# Designing a minibinder for a bacterial BMC domain-containing protein

Target sequence: MSSEAIGLIETKGLVAQIEASDAMLKAANVTLVDQIQIGGAFITTVIQGDIGSVRAAVDAGAAAASQIGELVGAHVIARPSEGLMANFI

Starting binder sequence: SRIERSARALRRIARQVERGELPVSEVRRRAREAGLPEELIDLVMEALEGMSRSIAVIVLNVYAQWIEELQ

In silico complex, binder last:
């Protein structure tokens, strides 16, 4: 992944996740990386892109999911610089 | 290589967390036992703060992927 960031939205229920995922993909130039269900009805969608696009997408997705009332969490994680990572490994 | 070893360790830890064999609270200790650099552990654990088990698994695998891309 050469992208600057990832975004994650976790919902309880598929309906909220469909709405959140749709909103994310429409709001900014981001790529869906994975969609994962781990136990119960919790579903997480992972997107990637540049930091600005990822932040915009996650904000839109969280707003969409929150209107249904089933948003569990929304996160943006910026990729550490290659210089920093290479220095420690 | 250290890159491959570090990424492999993170993916192994992610699998253990996913399977319920390792609680998220023990990830730092397991990473130290696997020989991961303390600075990398700090970055990963900061990213995991306050996150659910399912999100922690994803984050661990993302960091593994980002490390592999240093090659």

Every structure and binding outcome described here is a computational prediction, not a measurement.

## Mutant 1

Are I55A and I58L, in binder helix 4, expected to increase affinity for the target? No; little change is expected, so the starting design remains the reference. I55 rests against target L8, E10 and T44, whereas the smaller alanine only grazes L8 and T44. L58 keeps the isoleucine's contacts and adds target D34, perhaps offsetting that loss.

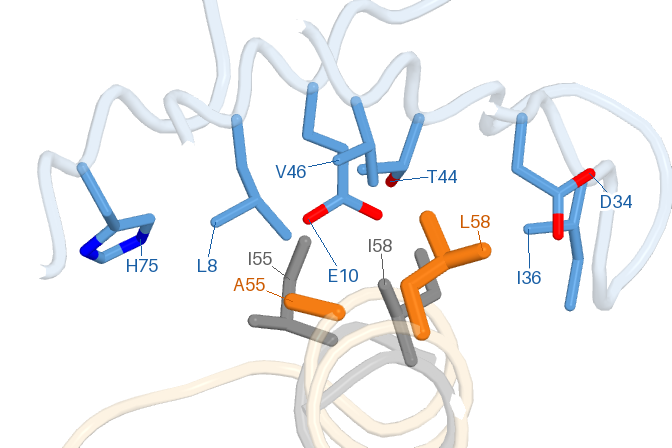
I55A and I58L near target L8, D34 and T44, with old side chains gray, new ones orange and target residues blue. Dashes in these pictures mark polar contacts in a single prediction; some don't hold up in repeat predictions, and the text doesn't count them.

## Mutant 2

Does combining I3M, E39Q, V62L and E69V gain or lose affinity relative to the reference? It loses much of its predicted affinity, and no reliable complex is modelled. Valine cannot reproduce the salt bridge from E69, in helix 4, to target R79. The other substitutions alter residues beside target I89, F88 and I6, so the cause is unresolved.

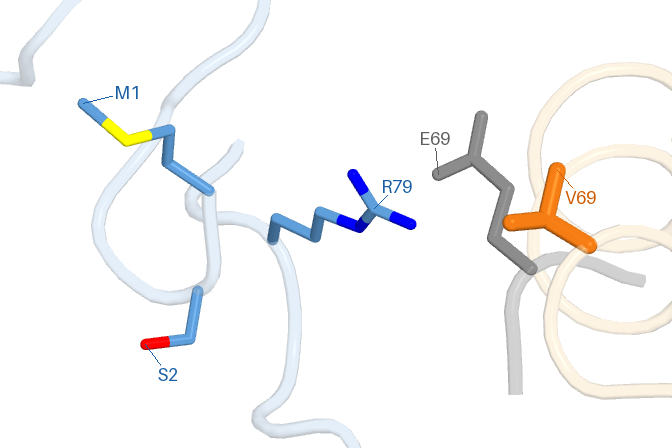
E69V near target M1, S2 and R79.

## Mutant 3

Do Q65K and E69M, in helix 4, favor binding or disfavor it? They are predicted to disfavor it. Neither Q65 nor K65 contacts the target steadily. M69 still lies against target R79 but, being uncharged, gives up the salt bridge, the likeliest cause.

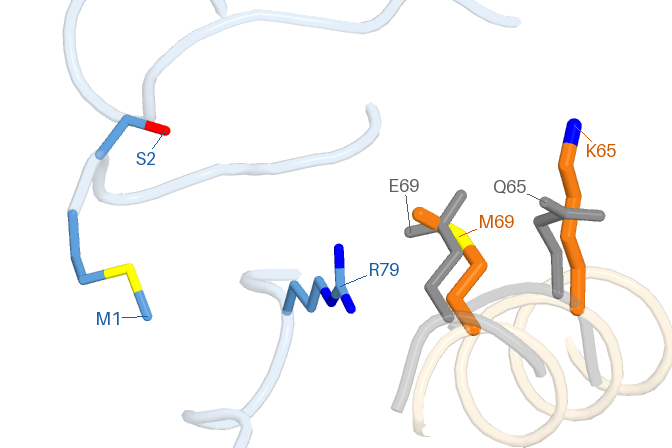
Q65K and E69M, with target S2 and R79.

## Mutant 4

Consider L43E with Q65P. Does the pair raise, lower or preserve binding? It lowers predicted binding sharply, leaving no dependable pose. L43, in helix 3, covers target P80, a nonpolar surface poorly suited to a carboxylate. Position 65 has no steady contact, but proline may disrupt helix 4. Either substitution could be responsible.

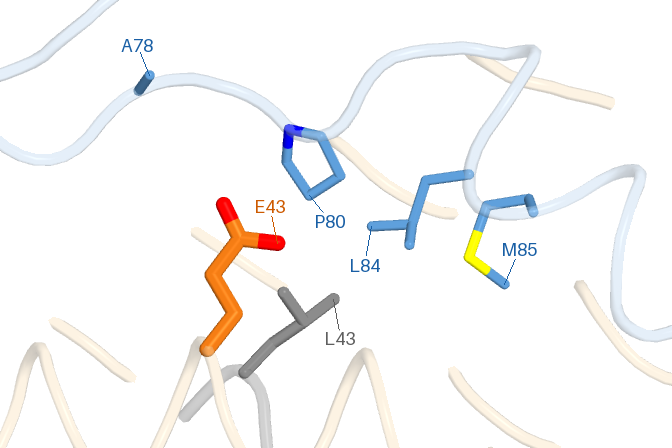
L43E near target P80, L84 and M85.

## Mutant 5

Are S54D and V62I, in helix 4, expected to increase affinity? Yes, an increase is expected, and this mutant becomes the reference. D54 still touches target I38 but trades a hydrogen bond to target E10 for a like-charge encounter, which hardly explains a gain. The larger I62 stays on target I6, while binder I58, V59 and Y63 newly reach target I38, L8 and I77, respectively. Better nonpolar packing may outweigh the repulsion.

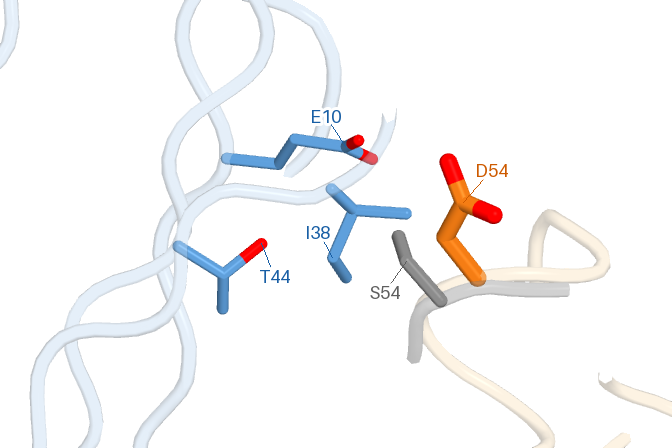
S54D near target E10, I38 and T44.

## Mutant 6

Does the L43W, I55Y mutant gain or lose affinity? It is predicted to lose a great deal. W43 extends beyond target P80 to L84, M85, F88 and I89. However, Y55 leaves target L8 and T44, touching E10 and H75, and binder S52 loses its hydrogen bond to E10. The bulky rings may unseat the start of helix 4.

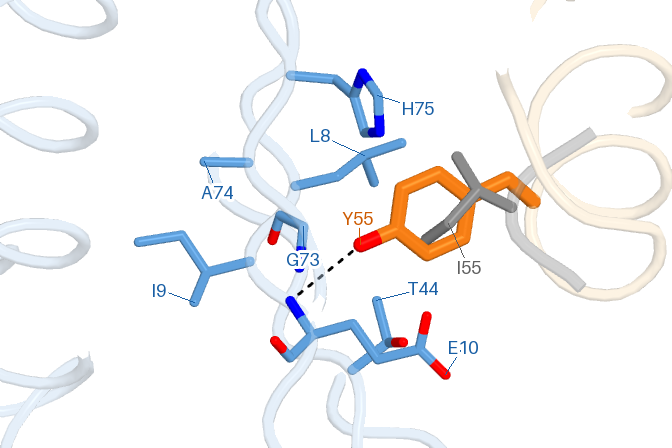
I55Y near target L8, E10, T44 and H75.

## Mutant 7

Do L40M, A47G, Y63L and L70F together favor binding or disfavor it? The prediction strongly disfavors it, with no credible pose. Three substitutions reshape contacts: binder L40 with target I89, Y63 with I77 and P80, and L70 with E82 and M85. Glycine may also loosen helix 3. Their effects cannot be separated.

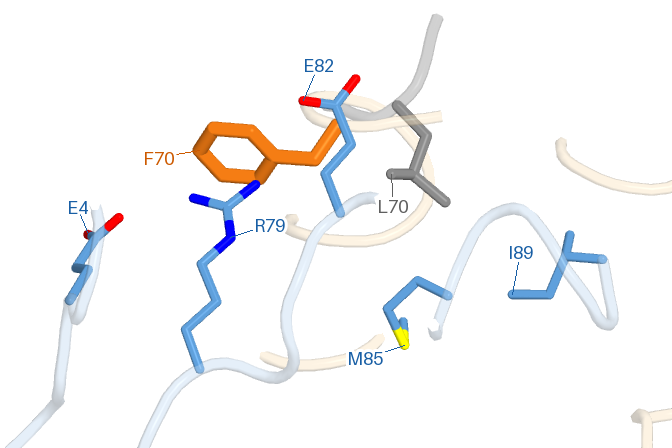
L70F, overlaid on the reference pose, near target E82 and M85.

## Mutant 8

Consider I3V with Y63D. Is binding raised, lowered or preserved? Predicted binding falls steeply, and no convincing complex forms. I3, in helix 1, only brushes target I89, whereas Y63, in helix 4, lies on target I77 and P80. Placing a short, charged side chain against that nonpolar patch is probably the greater cost.

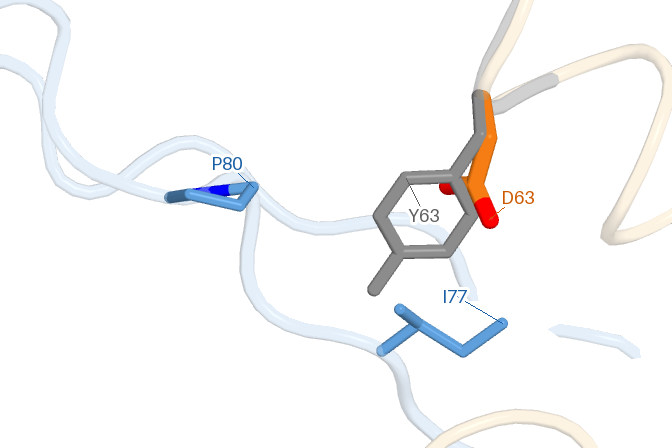
Y63D, overlaid on the reference pose, near target I77 and P80.

## Mutant 9

Are A47S and E49R expected to increase affinity? Yes, a gain is expected, making this the new reference. In helix 3, S47 lightly touches target I77, which alanine does not steadily reach, while binder Y63 loses that contact. Loop position 49 has no steady partner with either charge. The contacts do not explain the improvement.

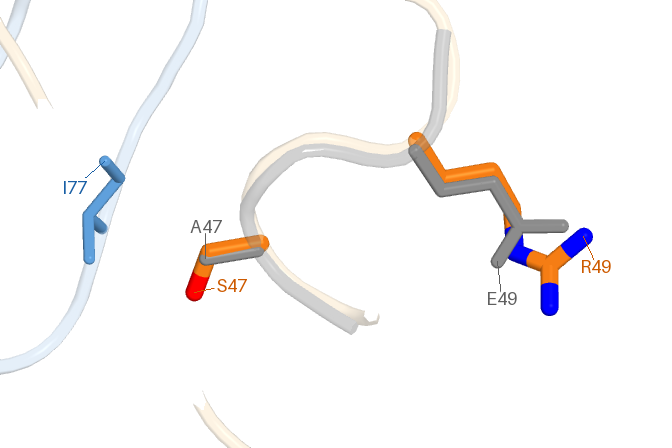
A47S and E49R, with target I77.

## Mutant 10

Does S52T with I55L gain or lose affinity? It loses predicted affinity. Binder loop residue S52 hydrogen-bonds to target E10, but threonine merely grazes it despite also carrying a hydroxyl. L55 keeps E10 and exchanges target L8 and H75 for T44, while binder I58 and V59 also leave L8. The missing bond and looser packing may both contribute.

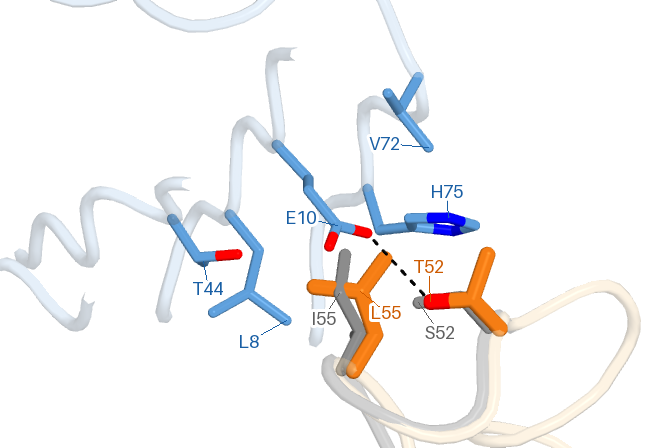
S52T and I55L near target L8, E10 and T44.

## Mutant 11

Do E39L and I55Q favor binding or disfavor it? They are predicted to disfavor it heavily, and no trustworthy pose emerges. E39, in helix 3, leans on target F88, and I55 on target L8, E10 and H75. A polar amide may suit L8 poorly, although the leucine's effect is not isolated.

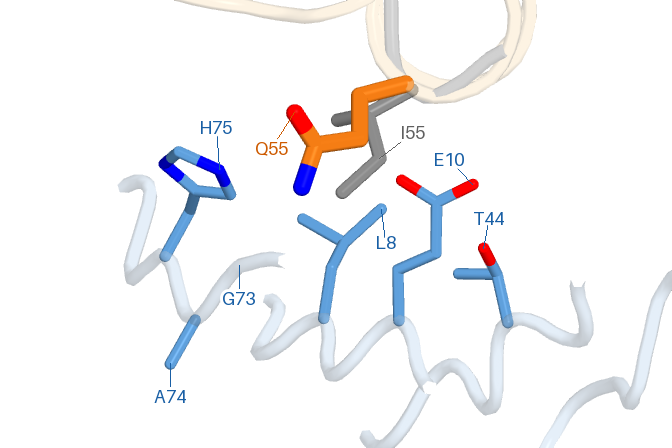
I55Q, overlaid on the reference pose, near target L8, E10 and H75.

## Mutant 12

Consider S47I with I55G. Does the pair raise, lower or preserve binding? It greatly lowers computed binding. I47 sits more fully on target I77, but binder M51 and V59 lose that contact. G55 gives up target E10 and H75 and scarcely reaches L8. Glycine probably leaves a gap and weakens helix 4.

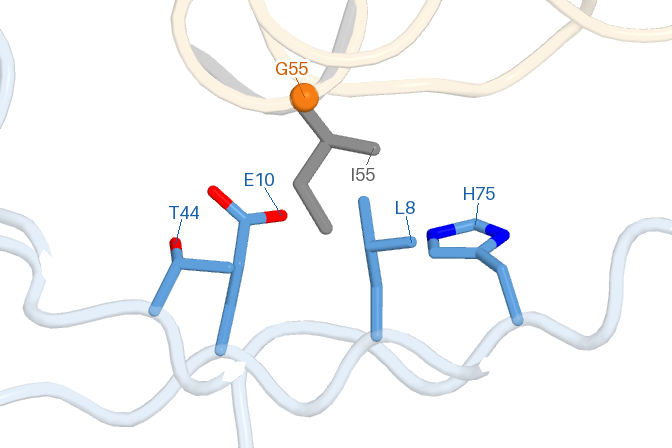
I55G near target L8, E10 and H75.

## Mutant 13

Are R2L, D54R, Y63F and L70K expected to increase affinity? No; a large decrease is expected. R54 forms a salt bridge with target E10 and adds F42, and F63 adds target I77. However, L2, in helix 1, moves from target I89 to F88, and K70 loses target E82. Binder P37 and L40 also release target I89 and M85. Losses around the target's C-terminus may outweigh the new charge pair.

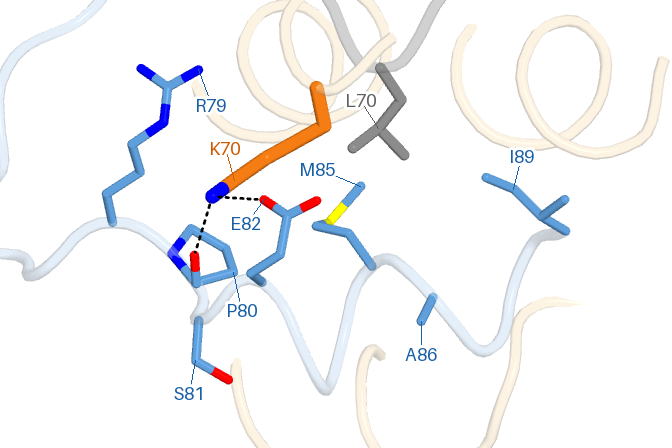
L70K near target E82, M85 and I89.

## Mutant 14

Does combining L40I, L43A, M51F and E69D gain or lose affinity? The predicted loss is large, and the binder shifts. In helix 3, I40 moves from target M85 to L84 and F88, while A43 no longer reaches target P80. F51 retains target H75 and I77. D69 touches target M1 and loses the R79 salt bridge, suggesting that length matters as well as charge.

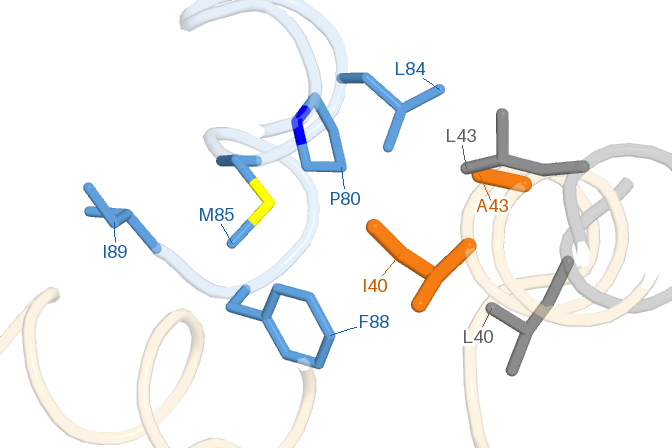
L40I and L43A near target P80, M85 and F88.

## Mutant 15

Do I58M and L70N, in helix 4, favor binding or disfavor it? They strongly disfavor it in the model. M58 keeps target I36 and T44 but loses L8 and I38, and polar N70 keeps target M85 but loses E82. Binder contacts with target I89 also thin out. Both ends of the helix seem less well seated.

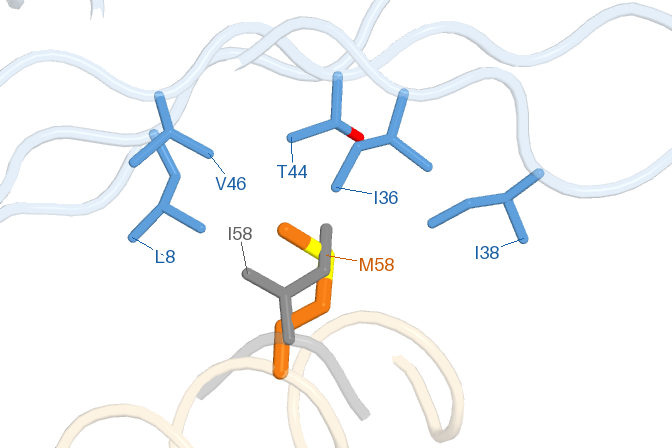
I58M near target L8, I36, I38 and T44.

## Mutant 16

Consider S6T, P37S, D54N and I55L. Do they raise, lower or preserve binding? They raise predicted binding, and all are kept. In helix 1, T6 rests on target I89, which serine only skims. Loop residue S37 trades proline's packing for a hydrogen bond to the target F88 backbone. Neutral N54 replaces like-charge proximity to target E10 with a hydrogen bond.

L55 exchanges target H75 for T44 and, unlike in mutant 10, keeps L8. Its value may therefore depend on neighbors such as S52, and no single substitution can take the credit.

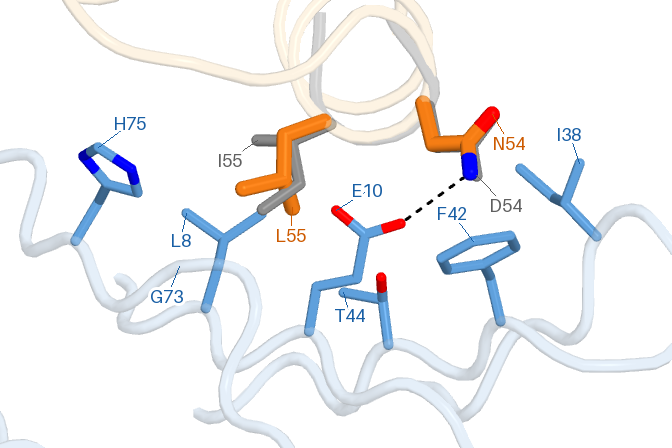
D54N and I55L near target L8, E10, I38 and T44.

## What the target wants from a binder

Mutant 16 is the best design, with a confidently modelled interface and much better predicted binding than the start. It carries S6T, P37S, A47S, E49R, S54N, I55L and V62I.

Final binder sequence: SRIERTARALRRIARQVERGELPVSEVRRRAREAGLSEELIDLVMESLRGMSRNLAVIVLNIYAQWIEELQ

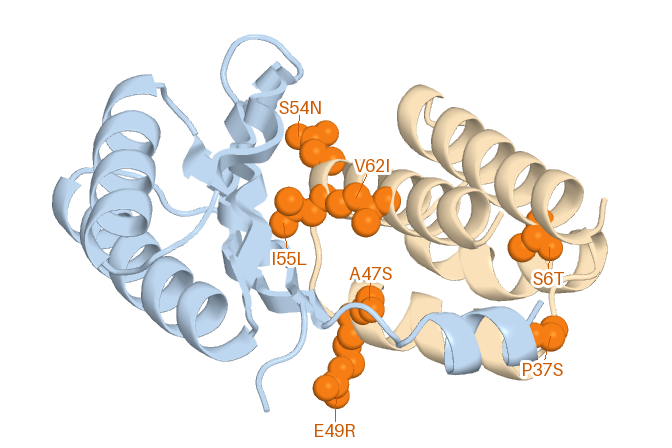
The final complex, with the target pale blue, the binder pale orange and side chains changed from the start as orange spheres.

The predictions favor branched aliphatic side chains at binder positions 55, 58, 59 and 62, laying helix 4 across target strand residues I6, L8, I36, T44 and I77. Binder M51 and W66 extend this cover to target H75 and P80. Around the target's C-terminal M85, F88 and I89, they favor nonpolar packing from binder L43, Y63, I67 and L70, edged by T6 and the S37 hydrogen bond.

They also favor neutral hydrogen-bond donors, binder S52 and N54, at target E10, and a glutamate at binder 69 to pair with target R79.

The changes to avoid are less certain, because each comes with other substitutions. The predictions count against glycine, glutamine or tyrosine at binder 55, acidic residues at 43 or 63, polar residues at 70, proline within helix 4, and shortening or neutralizing E69.